# Designing a minibinder against a putative xylosidase

The target was a putative xylosidase from Streptomyces azureus.

Target sequence: MPEGVIVDHALSETGEPSGLFTRVGGDQWEADFVVDPGEGAFTALRLDGGHCYRLHVAVSEVTAVARIGQVRSVLGSRPLPDSPITLRVRSTEPTWHGPDDIELGIGYGAGTDVLARLDGRYLSTEVAGGFTGRLVGMWTDSREVLVRRVRFAERRV

Starting binder sequence: MEFEFQVRIVQTADGLIVTILVDGRESEFTYLPSYSASDDNLLPIQVQFDDGRILELYISKPRRRR

Predicted structure:
């Protein structure tokens, strides 16, 4: 496959590929997904198929992408290492008037190589509608994917 | 509060199989596209940890209208 090519089947349809998610509640949380390079999987914070922030593992790179309705933007990328990578999505304190900021990055133990930081308000029911709240999880269009470790942590009580 | 587990997702001809390994125990969940699901496109499942905590997860169903 060509380097740097992003496969975005989910965003060209109704935006609902197969996957597994959990509801994020409370303030300030962190989710890690440890995957092998080349798995064709990607993690996302989503409200629905049209409103998501995601990290996509492609052949040669990890790419941060946002979809806010009809607006789609590639926010950053990093070369893919030869070893399992930690995809990290986390809610942090807001820098503006939103409920939180969402960081998309690659985890290195306690540290994070942040590819993108976005206002979490664009994944709220005020913008997108719906009643399930925000979900964080994994999407996949591969026949099989192993997520070696999922870690979900909430920091505030 | 922190949850940790392993997940395998397999797409089959008939649907989706999600296997979750928690505290050394495997649980398998099958989604079949022929199910008459609710309008929210999400199938809730529950995973119980050794300490009694329960995490609710959602299997997202593919939409095939085109």
């Amino acid at each position: 496959m060509p380097e740097g090519v992003i496969v975005d089947h989910a965003l060209s349809e109704t935006g609902e590929p197969s996957g597994l998610f959990t509801r994020v509640g409370g303030d300030q949380w962190e989710a890690d997904f440890v995957v092998d390079p080349g798995e064709g999987a990607f993690t996302a914070l989503r409200l629905d198929g049209g409103h998501c922030y995601r990290l996509h593992v492609a052949v040669s790179e990890v790419t941060a992408v946002a979809r806010i309705g009809q607006v789609r933007s590639v926010l950053g990328s990093r070369p893919l290492p030869d070893s399992p990578i930690t995809l990290r999505v986390r809610s942090t304190e807001p820098t503006w008037h939103g409920p939180d900021d969402i960081e998309l990055g690659i985890g290195y133990g306690a540290g994070t190589d942040v590819l993108a930081r976005l206002d979490g308000r664009y994944l709220s029911t005020e913008v997108a509608g719906g009643f399930t709240g925000r979900l964080v999880g994994m999407w996949t269009d591969s026949r099989e994917v192993l997520v070696r470790r999922v870690r979900f942590a909430e920091r505030r009580v | 509060m922190e949850f940790e587990f392993q997940v395998r997702i397999v797409q089959t001809a008939d649907g989706l199989i999600v296997t979750i390994l928690v505290d050394g125990r495997e649980s398998e969940f099958t989604y079949l596209p022929s199910y008459s699901a609710s309008d929210d496109n999400l199938l809730p499942i529950q995973v119980q940890f050794d300490d009694g905590r329960i995490l609710e997860l959602y299997i997202s169903k593919p939409r095939r209208r085109r």

All structures and binding outcomes described here were computed, and none was measured.

## Strand 1 and its neighbours

Round 1 combined p.Met1Asn, p.Arg8Lys, p.Leu42His and p.Ile59Val in the binder. Arg8 had formed a salt bridge with target Glu144 and touched target Leu146, while Leu42 lay against target Leu135. Predicted affinity was about the same, and the starting design remained the parent, the design on which the next round was built. Lys8 kept only a contact with target Glu144, and His42 moved to target Phe21, suggesting that the salt bridge was dispensable.

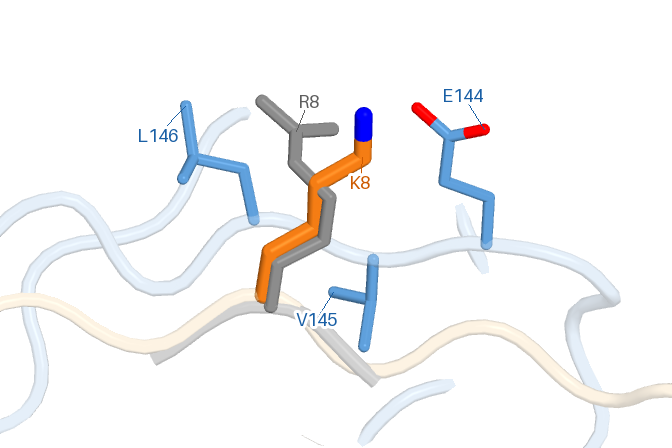
Substitution p.Arg8Lys beside target Glu144 and Leu146, with the old side chain gray, the new one orange and target residues blue. The close-ups each come from a single predicted structure, whose polar contacts are dashed; the description keeps to bonds found in a majority of the models.

Round 2 made p.Ile9Leu and p.Gln11Asn in strand 1 and p.Pro33Tyr in a loop. Ile9 had rested on target Thr140 and Val145, and Gln11 had hydrogen-bonded to the target backbone at Thr140 and Ser142. The variant was predicted to bind more tightly and became the parent. Leu9 contacted target Met138, Trp139 and Val145, Asn11 preserved the hydrogen bonds, and Tyr33 only grazed the target. Leucine, which branches farther from the backbone, may have fitted this hydrophobic patch better, though it was not tested alone.

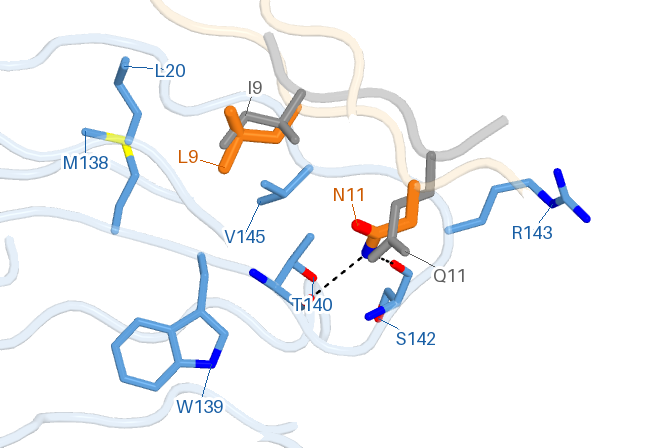
Substitutions p.Ile9Leu and p.Gln11Asn near target Met138, Thr140, Ser142 and Val145.

Round 3 introduced p.Phe5Asp, p.Asn41Ser and p.Glu56Ala. Phe5 had met target Val150 through both backbone and ring, and Glu56 had a backbone hydrogen bond to target Thr22. Predicted affinity was far lower, and the binder could not be placed reliably. Putting a charge at a hydrophobic contact was a plausible cause, although the other substitutions may have contributed.

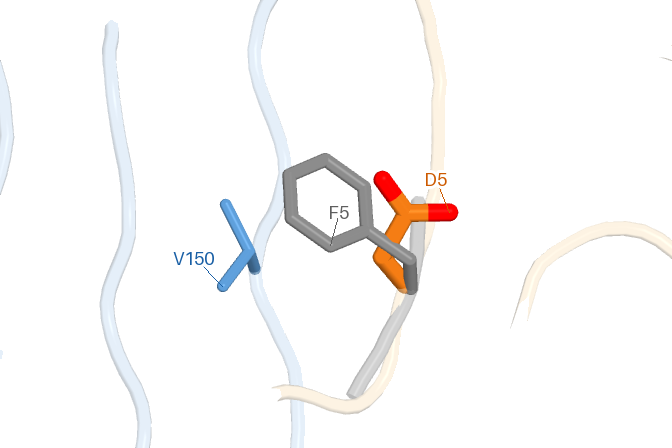
Substitution p.Phe5Asp beside target Val150.

Round 4 tried p.Phe3Leu, p.Arg8Glu, p.Val10Lys and p.Asn41Ala. Phe3 had paired with the backbone of target Phe152, while Arg8 and Val10 both touched target Glu144. This design was expected to be a much weaker binder. No dependable complex emerged, so repulsion between binder Glu8 and target Glu144 remained only a possibility.

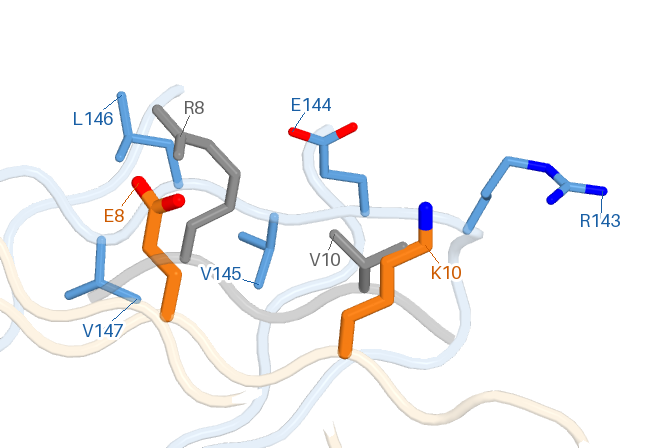
Substitutions p.Arg8Glu and p.Val10Lys laid onto the parent's pose, near target Glu144 and Leu146.

Round 5 brought p.Met1Arg, p.Phe3Tyr, p.Val7Ala and p.Leu16Phe. Val7 had touched target Leu20 and Val150, and Leu16, in strand 2, had covered target Ser18 and Gly19. The modelled interaction got stronger, and all four substitutions were carried forward. Ala7 kept only its backbone pairing, and Phe16 covered the same residues as before. Binder Leu9 shifted onto target Leu20 and Val147, and binder Asn11 gained a hydrogen bond to target Ser18. The smaller residue at 7 may have let its neighbours settle more closely.

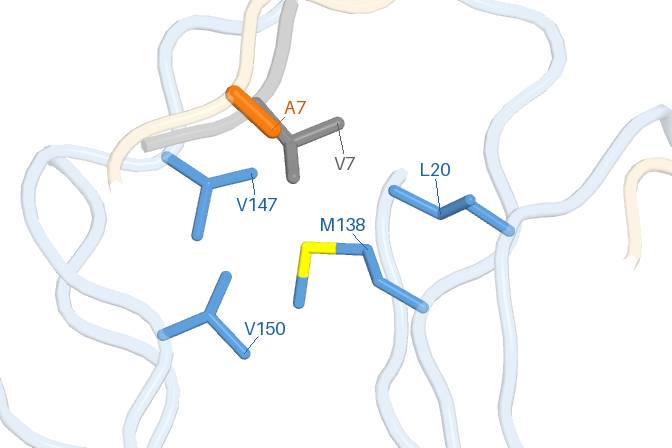
Substitution p.Val7Ala near target Leu20, Val147 and Val150.

## Strands 2 and 5

Round 6 tested p.Arg1Leu, p.Phe16Tyr and p.Tyr58Lys. Tyr58, in strand 5, had lain against target Phe21 and Arg23. The variant was predicted to bind more weakly and was set aside. Lys58 retained the backbone pairing but brought a positive charge close to target Arg23. That repulsion, or the missing ring, may have outweighed a new hydrogen bond from binder Tyr16 to the backbone of target Ser18.

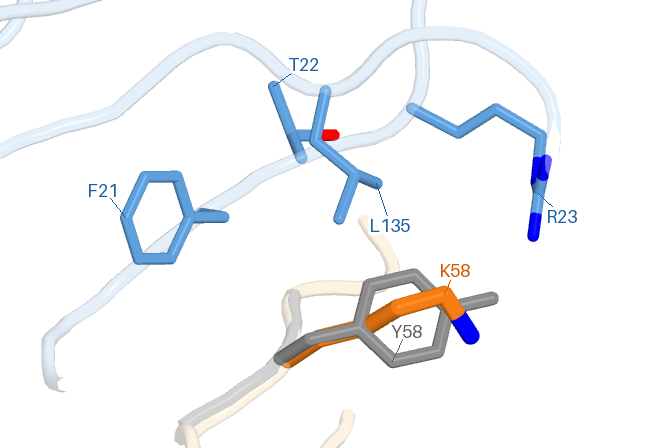
Substitution p.Tyr58Lys beside target Phe21, Arg23 and Leu135.

Round 7 combined p.Leu9Met, p.Phe16Tyr and p.Tyr58Leu. In the parent, Leu9 touched target Leu20, Met138, Thr140 and Val147. Together the substitutions were predicted to be harmful. The binder shifted, and Met9 touched only target Met138 and Val145, while Tyr16 lost target Gly19 and the Leu58 side chain lost target Phe21. Looser packing at several sites was the likely cost.

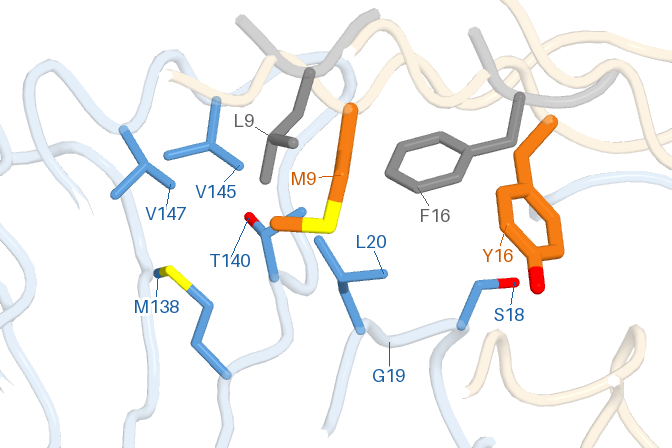
Substitutions p.Leu9Met and p.Phe16Tyr near target Ser18, Leu20, Met138 and Val145.

## The strand ends and the C-terminal loop

Round 8 made p.Glu2Val, p.Lys61Ala and p.Arg63Ile. Glu2 had formed a salt bridge with target Arg151, Lys61 had little contact, and Arg63 had paired with the backbone of target Glu16. The set was predicted to be harmless, but the parent was retained. The salt bridge and the position 63 contact disappeared, as did the side-chain hydrogen bond from binder Ser60 to target Gly19, so none appeared essential.

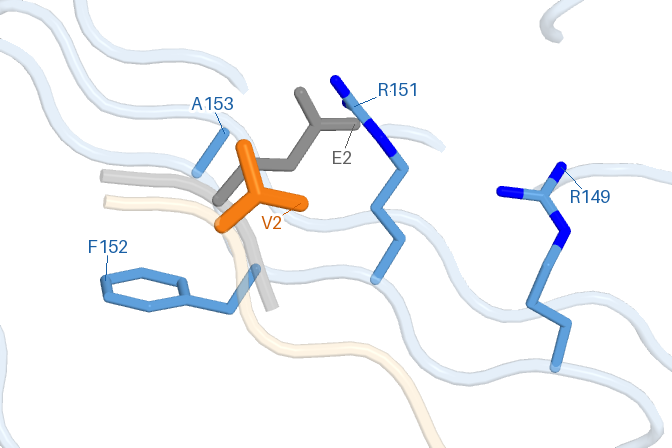
Substitution p.Glu2Val beside target Arg151 and Ala153.

Round 9 joined p.Lys61Ala to three reversions, p.Tyr3Phe, p.Asn11Gln and p.Phe16Leu. Asn11 and Phe16 had both contacted target Ser18. Predicted affinity was lower. Gln11 lacked the hydrogen bond to that serine, and binder Leu9 lost target Met138, Thr140 and Val147. This suggested that the fit of Leu9 depended on the residues around it.

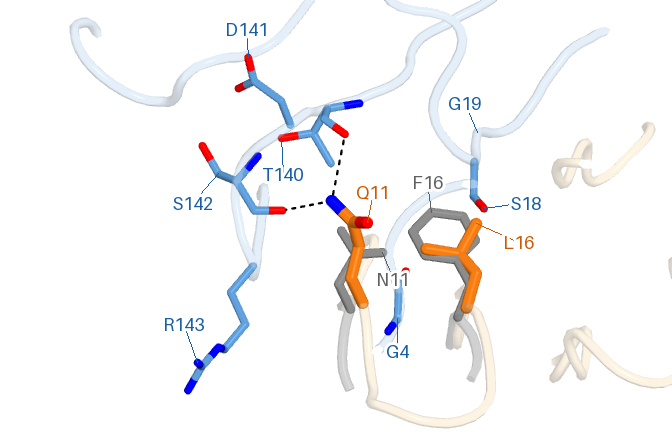
Substitutions p.Asn11Gln and p.Phe16Leu near target Ser18, Gly19, Thr140 and Arg143.

Round 10 tried p.Tyr3Phe, p.Phe16Leu, p.Ser60Ala and p.Pro62Lys. Ser60 had bonded to target Gly19 through both backbone and hydroxyl, and Pro62 had rested on target Ser18. The modelled interaction got weaker. The binder moved, Ala60 offered no hydroxyl, and Lys62 only brushed the target. Binder Leu9 again lost target Met138 and Val147, possibly because of the reversions shared with round 9.

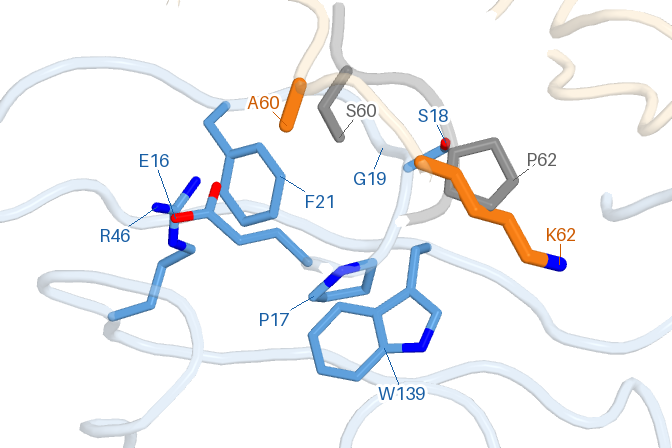
Substitutions p.Ser60Ala and p.Pro62Lys near target Pro17, Ser18, Gly19 and Phe21.

Round 11 introduced p.Asn11Met, p.Leu55Phe and p.Ile59Asn. The Asn11 side chain had hydrogen-bonded to target Ser18, Thr140 and Ser142, whereas Leu55 and Ile59 had only glancing contacts. The result was expected to be a weaker binder. Met11 lost all those side-chain bonds, and new contacts from Phe55 to target Thr22 and Phe152 apparently did not compensate. A polar residue at 59 may also have unsettled strand 5.

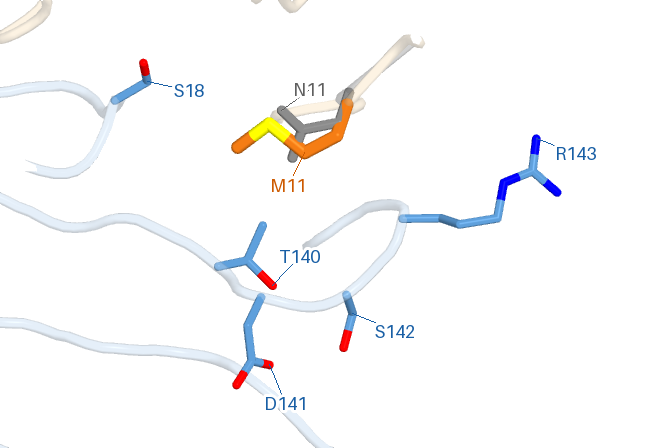
Substitution p.Asn11Met near target Ser18, Thr140, Ser142 and Arg143.

Round 12 brought p.Tyr31Phe, p.Asp39Pro and p.Pro62Asp. Of the old residues, only Pro62 had a steady contact, with target Ser18. Predicted affinity was higher, and this variant became the parent. Asp62 touched target Pro17 and made a backbone hydrogen bond to target Ser18. It also lay near the like-charged target Asp141, but binder Arg64 gained a salt bridge to that residue. A rearranged loop may explain the gain, although Phe31 and Pro39, both off the interface, could have acted through the fold.

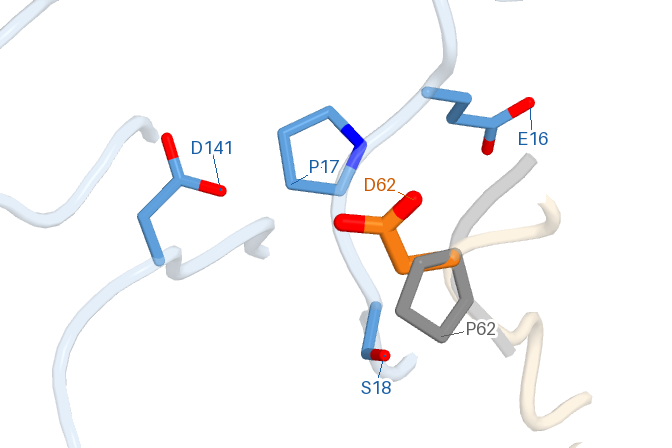
Substitution p.Pro62Asp near target Pro17, Ser18 and Asp141.

## The strands around target Leu20

Round 13 tested p.Gln6Asn, p.Ala7Phe and p.Leu9Arg. Gln6 had bonded to target Arg148, Ala7 had paired with target Val147, and Leu9 had sat against target Leu20, Thr140 and Val147. The variant was predicted to bind far more weakly, with no trustworthy placement. A bulky ring and a charge were probably both hard to accommodate in this close hydrophobic patch.

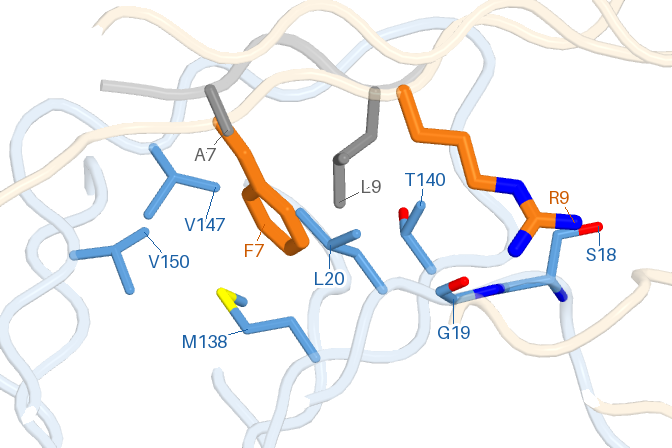
Substitutions p.Leu9Arg and p.Ala7Phe laid onto the parent's pose, near target Leu20, Thr140 and Val147.

Round 14 combined p.Glu4Thr, p.Leu9Met and p.Phe16Glu. Glu4 had formed a salt bridge with target Arg149, and Phe16 had covered target Ser18, Gly19 and Thr140. The combination was predicted to be harmful. Met9 made broad contacts, but the salt bridge was gone and binder Glu16 reached only target Ser18. These losses, along with several nearby hydrogen bonds, likely outweighed anything methionine added.

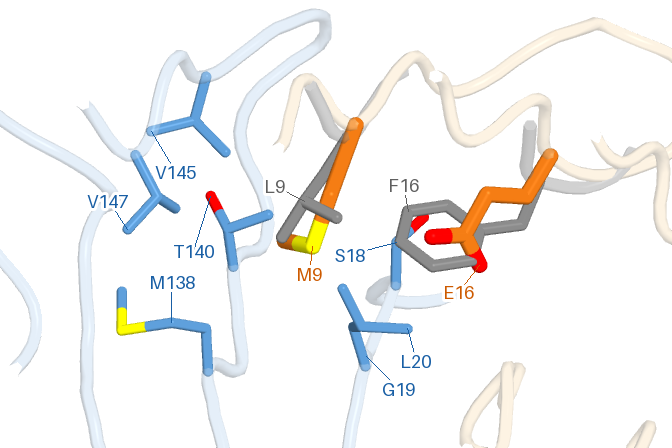
Substitutions p.Leu9Met and p.Phe16Glu near target Ser18, Gly19, Leu20 and Thr140.

Round 15 made p.Arg1Lys, p.Phe16Tyr and p.Leu57Ile. Arg1 had formed a salt bridge with target Glu154 and touched target Val157, while Leu57 lay on target Leu20 and Thr22. The modelled interaction got much weaker. Lys1 kept only its backbone pairing, Tyr16 touched only target Gly19, and Ile57 lost target Thr22. Binder Val18 also left target Leu20. Although each substitution was conservative, small misfits seemed to have accumulated.

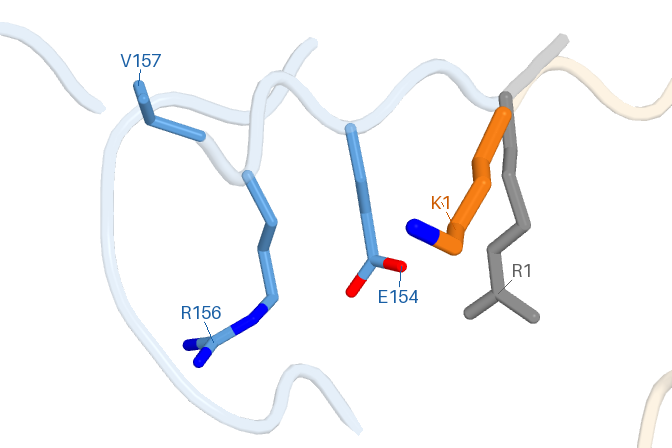
Substitution p.Arg1Lys beside target Glu154, Arg156 and Val157.

Round 16 tried p.Glu2Leu, p.Glu4Gly, p.Ala7Leu and p.Leu42Val. The glutamates had paired with target Arg151 and Arg149, Ala7 had made only backbone contact, and Leu42 had touched target Thr132 and Leu135. Predicted affinity was far lower. Both salt bridges and the position 42 contacts vanished. Leu7 reached target Leu20, Val147 and Val150, but binder Leu9 lost the first two, suggesting competition for the same space. Glycine may also have loosened strand 1.

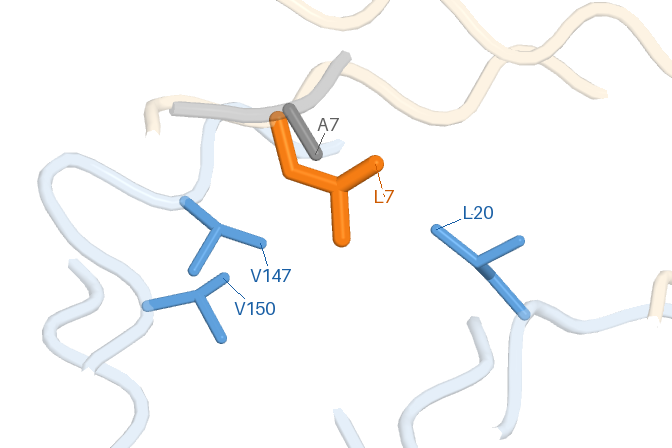
Substitution p.Ala7Leu near target Leu20, Val147 and Val150.

## Strand 5 and the adjoining loop

Round 17 introduced p.Ser60Ala, p.Lys61Ala and p.Arg64Lys. Ser60 had bonded to target Gly19, and Arg64 had touched target Gly15 while bridging to target Asp141. The design was expected to be a weaker binder. Ala60 kept its backbone pairing, but Lys64 scarcely reached the target. Since round 8 had tolerated Ala61 and the loss of the Ser60 hydroxyl bond, the missing arginine contacts were the likelier cause.

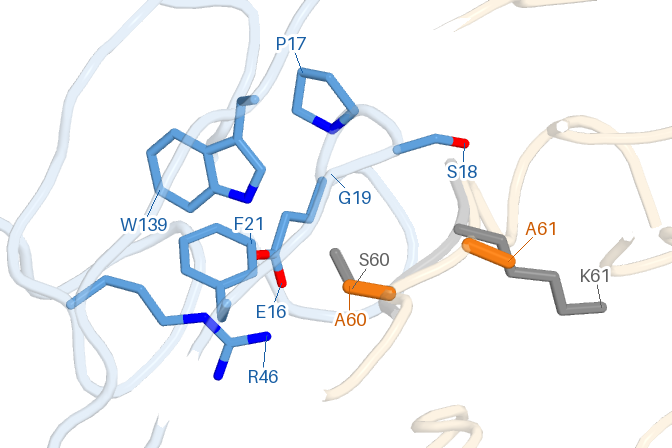
Substitutions p.Ser60Ala and p.Lys61Ala near target Glu16, Ser18, Gly19 and Phe21.

Round 18 combined p.Leu9Glu, p.Glu56Gln, p.Leu57Met and p.Ser60Pro. Leu9 and Leu57 had both touched target Leu20, while Glu56 and Ser60 made backbone hydrogen bonds to target Thr22 and Gly19. The set was predicted to be very harmful, and no credible bound arrangement was found. Glu9 would put a charge in the hydrophobic patch, and Pro60 lacks the amide hydrogen used in strand pairing, so either could have contributed.

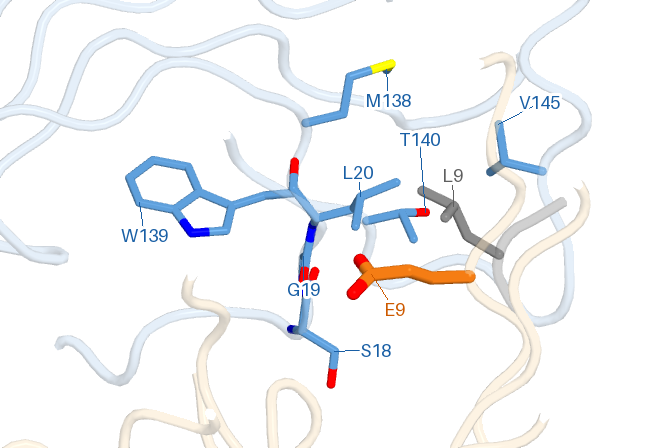
Substitution p.Leu9Glu laid onto the parent's pose, near target Leu20, Met138 and Thr140.

## The whole interface

The best design came from round 12 and was predicted to bind far more tightly than the start. It carried the substitutions of rounds 2, 5 and 12.

Final binder sequence: REYEFQARLVNTADGFIVTILVDGRESEFTFLYSYSASPDNLLPIQVQFDDGRILELYISKDRRRR

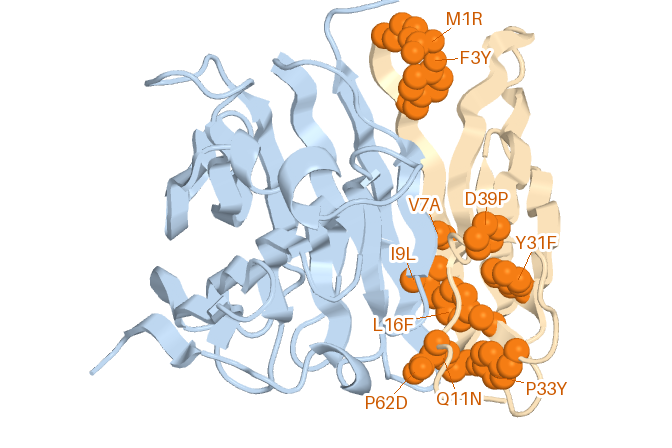
The final complex, with the target pale blue, the binder pale orange and side chains that differ from the start as orange spheres.

The predictions favored a binder that paired its backbone with two stretches of the target: strand 1 along target Arg143 to Glu154, and strand 5 along target Gly19 to Thr22. Between them, they favored hydrophobic binder residues, with Leu9, Val18 and Leu57 on target Leu20, Phe5 on target Val150, and a small alanine at 7 that appeared to leave room for Leu9. Designs with phenylalanine at 16 fared better than those with leucine, tyrosine or glutamate.

Around this core, the predictions favored a short amide at binder position 11, tyrosine at 58 beside target Arg23, and serine at 60. Binder Arg1, Glu4 and Arg64 supplied charges complementary to target Glu154, Arg149 and Asp141, whereas the salt bridges from binder positions 2 and 8 appeared expendable.

The predictions disfavored designs with charges at binder positions 5 or 9, bulk at 7, lysine at 58, or glycine or proline in the pairing strands. Every round changed several residues, so each of these preferences remains an inference from combined substitutions.